# Editing a minibinder against a DUF2787 domain-containing protein from Alteromonadaceae

Target sequence: MRILYDGLALPVSEALGERLKKCLENTMEKMTDADILSLSSVILNFRDPDYDAISGGYHPVEIRFEQVNQGWCFSYITDFSYQGQPPFAELAKELDFDFQAGITQIIHCGVMAIENTRDIYCIWEKNFLHYASCDIYQVFISFE

Starting binder sequence: MKFIFGGKIIIFDIDDDELKELPERAIEILRSYGYTEEEIAEIMSKPNFKSVVYNAYYHNQTDDSFELAVLAYGLAFREKKKEQEEEQQ

Co-folded model of the target and the binder:
Amino acid sequence: MRILYDGLALPVSEALGERLKKCLENTMEKMTDADILSLSSVILNFRDPDYDAISGGYHPVEIRFEQVNQGWCFSYITDFSYQGQPPFAELAKELDFDFQAGITQIIHCGVMAIENTRDIYCIWEKNFLHYASCDIYQVFISFE
Amino acid sequence: MKFIFGGKIIIFDIDDDELKELPERAIEILRSYGYTEEEIAEIMSKPNFKSVVYNAYYHNQTDDSFELAVLAYGLAFREKKKEQEEEQQ
Repeated sequence: MRILYDGLALPVSEALGERLKKCLENTMEKMTDADILSLSSVILNFRDPDYDAISGGYHPVEIRFEQVNQGWCFSYITDFSYQGQPPFAELAKELDFDFQAGITQIIHCGVMAIENTRDIYCIWEKNFLHYASCDIYQVFISFE
Repeated sequence: MKFIFGGKIIIFDIDDDELKELPERAIEILRSYGYTEEEIAEIMSKPNFKSVVYNAYYHNQTDDSFELAVLAYGLAFREKKKEQEEEQQ
């Protein structure tokens, strides 16, 4: 799996890409080259099994790649949190870095050009990589 | 943790004094990232600031993720100010 970083509006690190490849390794090694080439996208969903609206916890994260010719491009990186108070708390997109649309959405604050959110992205990524290194997440993989 | 919500008690390990101080902790984070007192005063005047701060604390596990939510709010404030200035030109 080759990840394409060129032209991304945010400074997505190779450390993130290597961790995501590691998450995909067992699933993709069971696939033929023809099966992989037929895929449009891959989605990784990172879940803290203890995260709930009462006790809090580590936010769910979803990362999508889109297959383009000779590689895989980041499509979006989305961080979710519960919003509001129980029993009416609902899981919602808190930070949505949408590379395809060229926007970042911050909940309750609207949308802005994705390139203007580099500082927030870098903090988010550092935190995410630290949590992932602590084996916090269960990882769920789906293909389209 | 102990948190009173809608007549129900939601329990987590934090005392009531910290709940009273959370907006001030958010302001200190903004200061440490170079926000001016004028910016902070305007941010504090926004009707959703305190609810965002409490929601971030209630639904996060770490001080780092609380800080990120506060900084995301500050960034959105600054981007809105830039848009307003550009419309006036």

All structures and binding effects described here are computed predictions, and none has been measured.

## p.Val52Arg + p.Asn55Asp

Does p.Val52Arg + p.Asn55Asp give the binder better predicted affinity than the starting design has? No, far poorer. In the binder's third helix, Val52 grazes target His108, while Asn55 hydrogen-bonds to target Gln83 and the backbone of Tyr82 and Gly84. Aspartate lacks asparagine's side-chain hydrogen-bond donor, and arginine adds bulk and charge. Either could be disruptive, but the mutant cannot be placed reliably on the target. The start remains the working design.

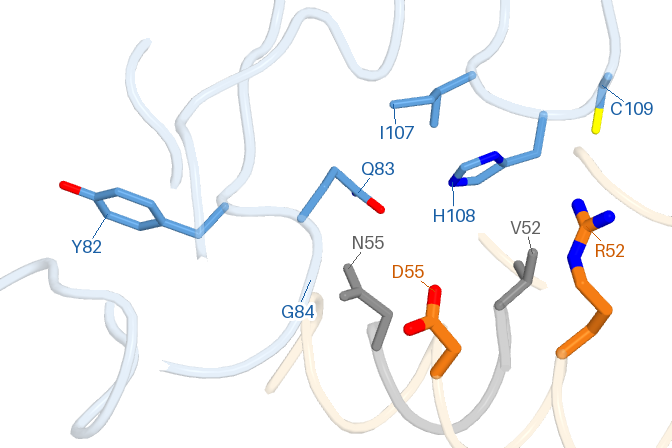
Binder edits p.Val52Arg + p.Asn55Asp near target Tyr82, Gln83, Gly84 and His108, with old side chains gray, new ones orange and target residues blue. Only one of the repeated predictions is pictured each time, with dashes for its possible hydrogen bonds; the text goes by what most predictions agree on, which may be fewer bonds.

## p.Leu68Met + p.Glu79Trp

Assume p.Leu68Met + p.Glu79Trp is introduced. Is binding predicted to drop? Yes, steeply. In the binder's fourth helix, Leu68 nestles against target Leu95, Ile120, Ile123 and Trp124, and Glu79 meets target Met112 and hydrogen-bonds to Asn116. Flexible methionine may fit the hydrophobic patch less well, or tryptophan may be too large. No dependable complex emerges to settle this, and both edits are dropped.

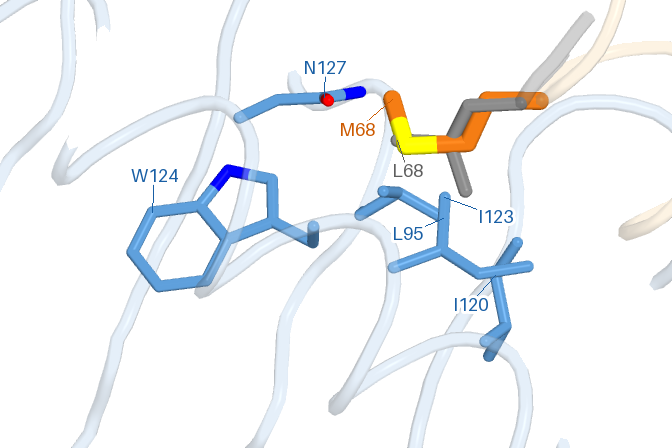
Binder edit p.Leu68Met beside target Leu95, Ile120, Ile123 and Trp124.

## p.Tyr33Phe + p.Leu71Phe

Does p.Tyr33Phe + p.Leu71Phe sacrifice predicted binding strength? Yes, a great deal. Binder Tyr33, in the first helix, only brushes target Ile123, and binder Leu71, in the fourth, brushes Ile120 and Ile123. Such light contacts do not explain the loss, and the mutant's position on the target is uncertain. The working design stays unchanged.

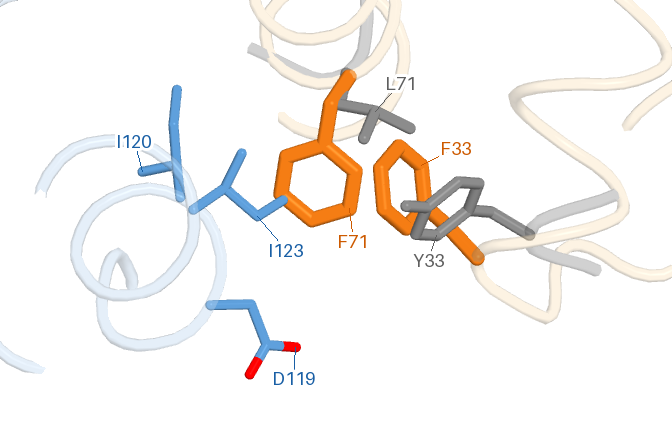
Binder edits p.Tyr33Phe + p.Leu71Phe with target Asp119, Ile120 and Ile123.

## p.Phe5Leu + p.Glu79Tyr

If the working design acquires p.Phe5Leu + p.Glu79Tyr, which way is binding expected to move? Upward, most likely. In the binder's first strand, Phe5 skims target Gln85, whereas Leu5 rests against His108. Binder Tyr79 gives up glutamate's hydrogen bond to target Asn116 but still lies against Met112 and Asn116, where its ring may offer a better packing surface. Binder Asp64 also gains contact with target Asn127, although binder Tyr58 and His59 each lose a hydrogen bond. Neither edit can be credited alone, and both enter the working design.

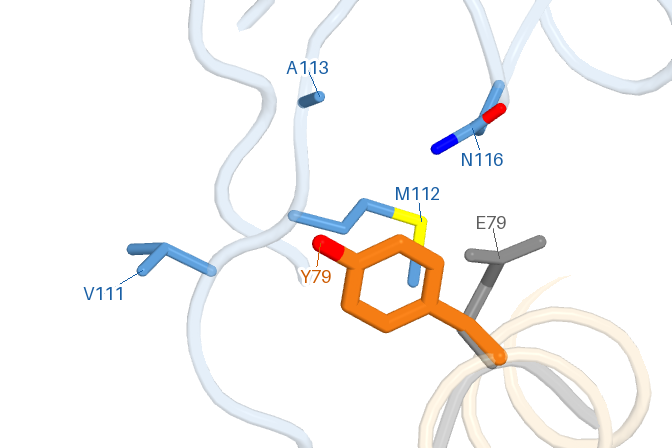
Binder edit p.Glu79Tyr beside target Val111, Met112, Ala113 and Asn116.

## p.Asp64Leu + p.Ser65Gln

Does p.Asp64Leu + p.Ser65Gln improve predicted affinity? No, it is poorer. Early in the binder's fourth helix, Leu64 extends aspartate's contact with target Asn127 to Tyr131. Binder Gln65 reaches target His59 and hydrogen-bonds to the Gly57 backbone, where serine only grazes Tyr131. However, binder Asn55 loses its backbone partners, target Tyr82 and Gly84, and bonds to His108. That shift may outweigh the local gains. The pair is set aside.

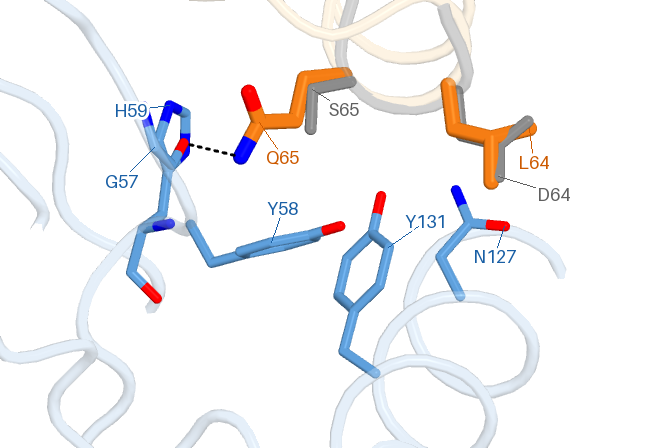
Binder edits p.Asp64Leu + p.Ser65Gln with target Gly57, His59, Asn127 and Tyr131.

## p.Thr62Pro + p.Ser65Gln

Suppose p.Thr62Pro + p.Ser65Gln is introduced. Is binding predicted to fall? No, it is predicted to rise. In the binder's loop, Thr62 contacts target Tyr58 and hydrogen-bonds to Tyr131, while Pro62 merely skims Gly57. Binder Gln65 takes over contact with both tyrosines and hydrogen-bonds to target His59 and the backbone of Gly57 and His59. Proline may stiffen the loop and help position glutamine's long amide side chain. Since the previous mutant also carries Gln65, its benefit appears to depend on its neighbors. Both edits are carried forward.

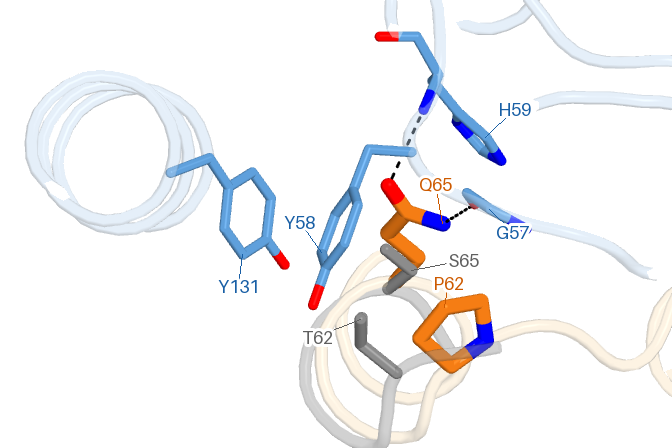
Binder edits p.Thr62Pro + p.Ser65Gln with target Gly57, Tyr58, His59 and Tyr131.

## p.Phe12Tyr + p.Asn48Pro

Does p.Phe12Tyr + p.Asn48Pro cost binding strength? No, predicted strength is preserved. In the binder's second strand, Tyr12 loses phenylalanine's faint contact with target Gln85. In its third helix, Pro48 cannot donate the hydrogen bond that asparagine makes to the target His108 backbone. Both contacts seem dispensable here, but with no gain the working design stands.

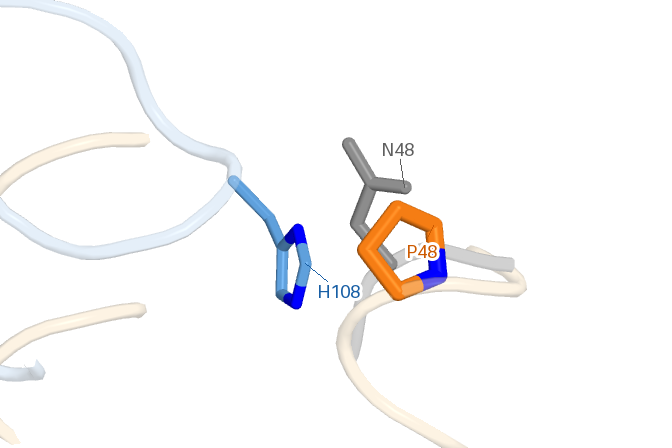
Binder edit p.Asn48Pro beside target His108.

## p.Asn60Glu + p.Leu75Met

With p.Asn60Glu + p.Leu75Met, where would predicted binding go? Probably nowhere. Binder loop residue Asn60 hydrogen-bonds to the target Ile54 backbone, whereas Glu60 only brushes Ser55 and Gly56. In the binder's fourth helix, Met75 covers target Thr117 and Ile120 as leucine does, suggesting that another aliphatic side chain of similar size can serve. Neither edit is adopted.

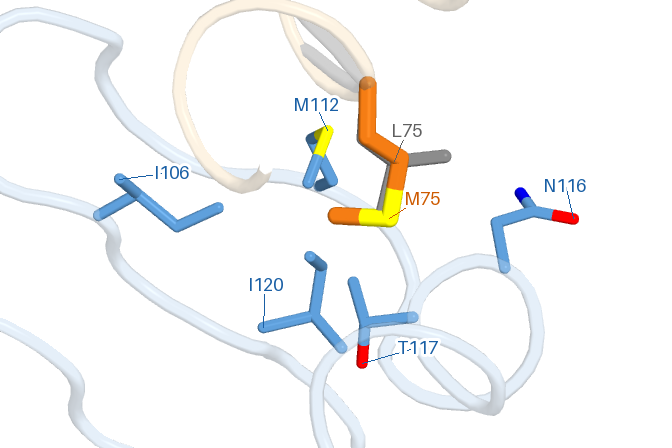
Binder edit p.Leu75Met among target Ile106, Met112, Asn116, Thr117 and Ile120.

## p.His59Leu + p.Ala76Val

Does p.His59Leu + p.Ala76Val bring better predicted affinity? No, much poorer. Binder His59, ending the third helix, sits against target Ala53, Tyr82 and Pro86 and hydrogen-bonds to the backbone of Ala53 and Gly84. Leucine keeps the Ala53 and Tyr82 packing but has no polar side-chain atoms for those bonds, a plausible cause of the loss. Binder Val76 adds target Ile106 to alanine's Cys109 contact, though its branching could also strain the fourth helix. Both edits are discarded.

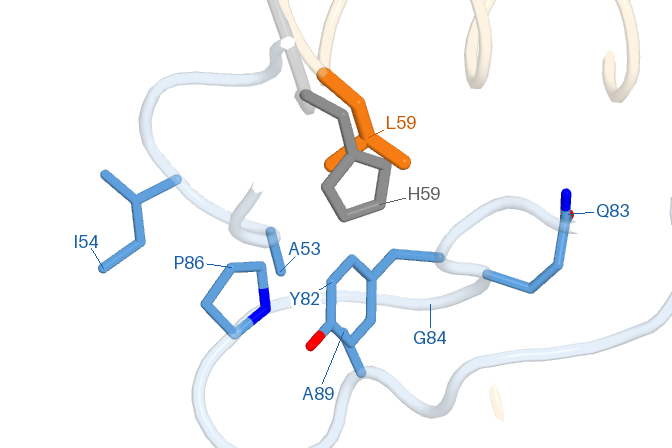
Binder edit p.His59Leu among target Ala53, Tyr82, Gly84 and Pro86.

## p.Phe12Thr + p.Asp13Asn

Assume the binder carries p.Phe12Thr + p.Asp13Asn. Is binding predicted to drop? Yes, it is. Binder Thr12 loses the light touch on target Gln85, and the following loop position has no lasting target contact as either aspartate or asparagine. The effect may be indirect, since binder Asn48 and Asn55 lose their hydrogen bonds to the backbone of target His108 and Gly84, respectively. The working design is retained.

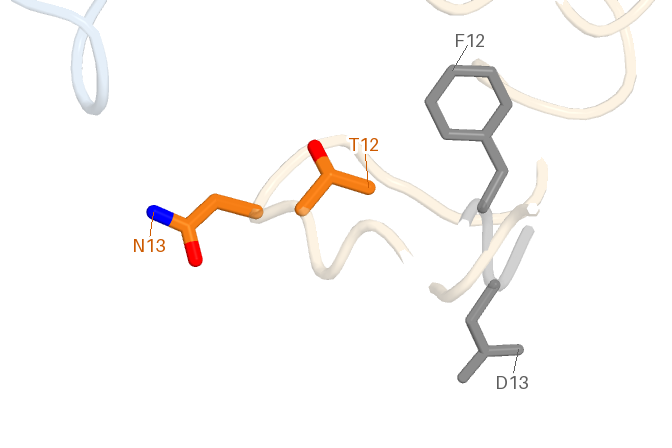
Binder edits p.Phe12Thr + p.Asp13Asn, with the old binder laid onto the new pose and no target residue close enough to draw.

## p.Asn48Lys + p.Asp64Gly

Does p.Asn48Lys + p.Asp64Gly give up predicted strength? Yes, heavily. Binder Lys48 loses the bond to target His108, but so does the tolerated Pro48, so that alone is an unlikely explanation. Binder Asp64 skims target Asn127 and Tyr131, while Gly64 bonds to Asn127 through its backbone. Glycine may loosen the fourth helix: binder Ala72 loses contact with target Ile120, and binder His59 loses its bond to target Ala53. Neither edit is kept.

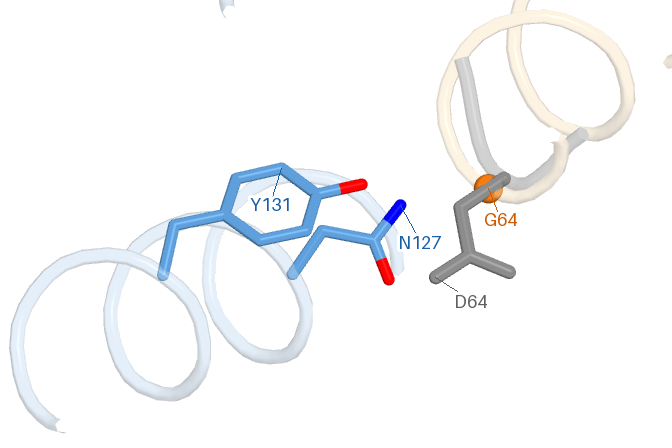
Binder edit p.Asp64Gly near target Asn127 and Tyr131.

## p.Ala69Leu + p.Leu75Phe

If the working design takes on p.Ala69Leu + p.Leu75Phe, which way should predicted binding move? Downward, most likely. Binder Leu69 presses a nonpolar side chain against charged target Glu94, which alanine hardly reaches. Binder Phe75 keeps target Ile120 but loses Thr117. The added bulk may displace the fourth helix, as binder Leu68 loses target Ile120 and binder Gln65 loses its bonds to the target backbone. The pair is left behind.

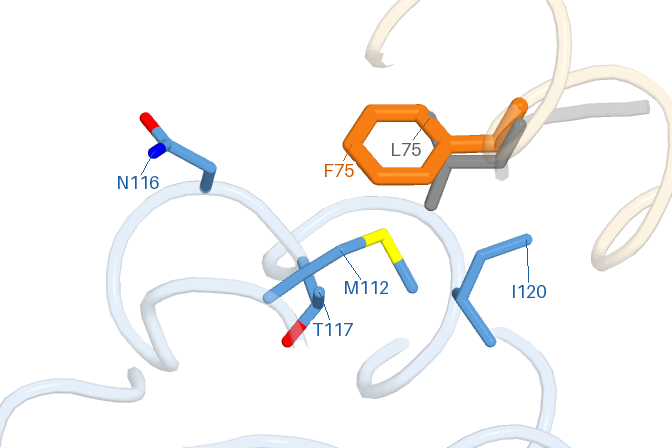
Binder edit p.Leu75Phe beside target Met112, Asn116, Thr117 and Ile120.

## p.Gln61Glu + p.Tyr73Phe

Does p.Gln61Glu + p.Tyr73Phe yield better predicted affinity? Yes, it does. In the binder's loop, Gln61 only grazes target His59 and Glu94. Glu61 settles against that histidine and hydrogen-bonds to it, which may outweigh repulsion from the nearby Glu94. In the binder's fourth helix, Phe73 keeps tyrosine's contact with target Cys109, so the hydroxyl seems unnecessary. The new bond is a plausible source of the gain, though it is not tested alone. Both edits join the working design.

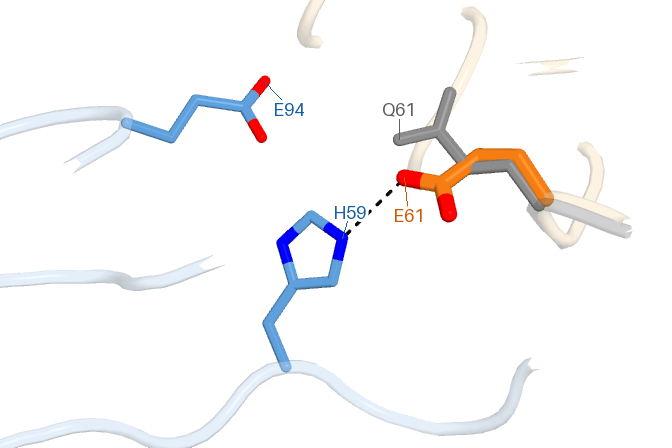
Binder edit p.Gln61Glu near target His59 and Glu94.

## p.Glu67Arg + p.Lys80Leu

Suppose p.Glu67Arg + p.Lys80Leu is introduced. Is binding predicted to weaken? No, it stays about level. Both positions lie on the binder's fourth helix, at the margin of the interface. Arg67 just reaches target Ile123, where glutamate has no stable contact, and Leu80 touches target Cys109 as lightly as lysine does. Such limited involvement may explain why the charge changes are tolerated. The working design is unchanged.

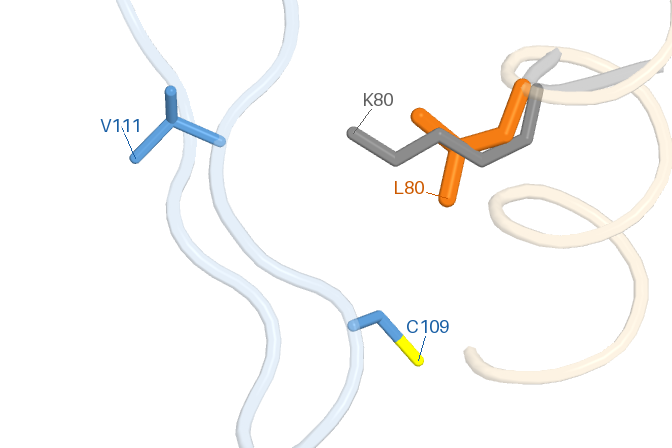
Binder edit p.Lys80Leu near target Cys109 and Val111.

## p.Leu71Phe + p.Phe73Leu

Does p.Leu71Phe + p.Phe73Leu sacrifice strength? No, predicted binding holds roughly steady. Binder Phe71 turns leucine's glancing contacts into fuller packing against target Asp119, Ile120 and Ile123, while the smaller binder Leu73 nearly lets go of target Cys109. Gain and loss may cancel. Phe71 is thus tolerated in this setting, despite the earlier steep loss alongside p.Tyr33Phe. The edits are not taken up.

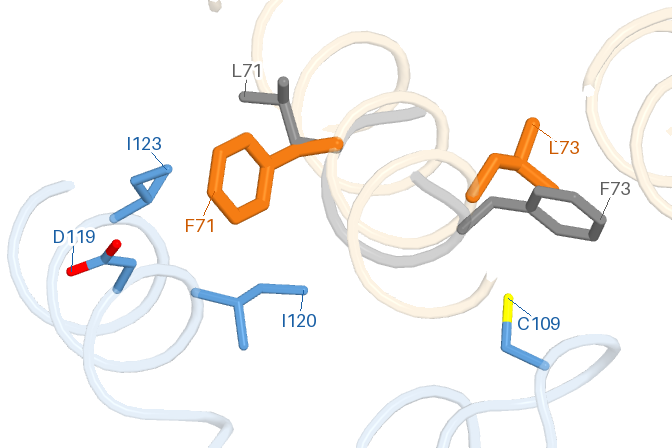
Binder edits p.Leu71Phe + p.Phe73Leu with target Cys109, Asp119, Ile120 and Ile123.

## p.Glu61Asn + p.Leu75Thr

With p.Glu61Asn + p.Leu75Thr, which direction is binding expected to take? Downward, most likely. The shorter, neutral binder Asn61 contacts target Gly57 and gives up the hydrogen bond to target His59. Binder Thr75, smaller and more polar than leucine, only skims target Thr117, Ile120 and their neighbors. Either loss could account for the decline, and both edits are dropped.

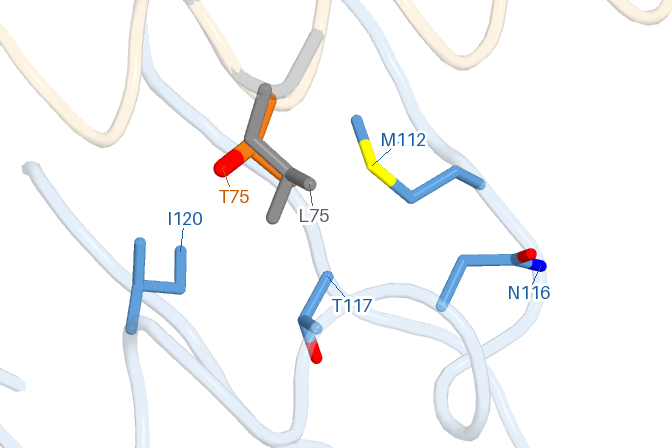
Binder edit p.Leu75Thr near target Met112, Asn116, Thr117 and Ile120.

## The final design and what the target favors

The best design carries p.Phe5Leu + p.Gln61Glu + p.Thr62Pro + p.Ser65Gln + p.Tyr73Phe + p.Glu79Tyr. It is predicted to bind far better than the start, with a confidently modelled interface.

Final binder sequence: MKFILGGKIIIFDIDDDELKELPERAIEILRSYGYTEEEIAEIMSKPNFKSVVYNAYYHNEPDDQFELAVLAFGLAFRYKKKEQEEEQQ

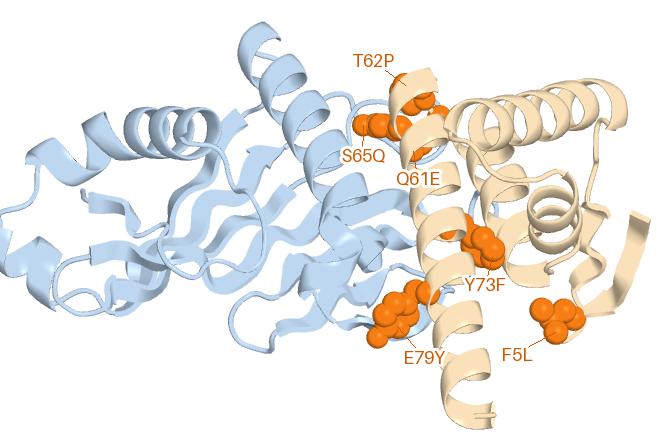
The whole final complex, with the target pale blue, the binder pale orange and side chains that differ from the start as orange spheres.

The predictions favor a binder that combines hydrogen bonding with hydrophobic packing, although paired edits leave individual contributions uncertain. On the polar side, binder Asn55 and His59 supply hydrogen-bond donors to the target's Tyr82–Gly84 stretch and Ala53. Binder Glu61 and Gln65, with Pro62 between them, provide long polar side chains that reach target His59 and the adjacent backbone.

Along the binder's fourth helix, the predictions favor Leu68 against target Leu95, Ile120, Ile123 and Trp124, and leucine or methionine at 75 against Thr117 and Ile120. Small binder residues Ala72 and Ala76 sit against target Ile106 and Cys109, respectively. Binder Phe73 also covers target Cys109, and binder Tyr79 lies against target Met112 and Asn116.

The predictions argue against removing the binder's side-chain donors at 55 or 59, and against glycine or leucine at 64, added bulk at 69, or phenylalanine or threonine at 75. They also suggest that a new local contact is worth little if the established hydrogen bonds slip elsewhere.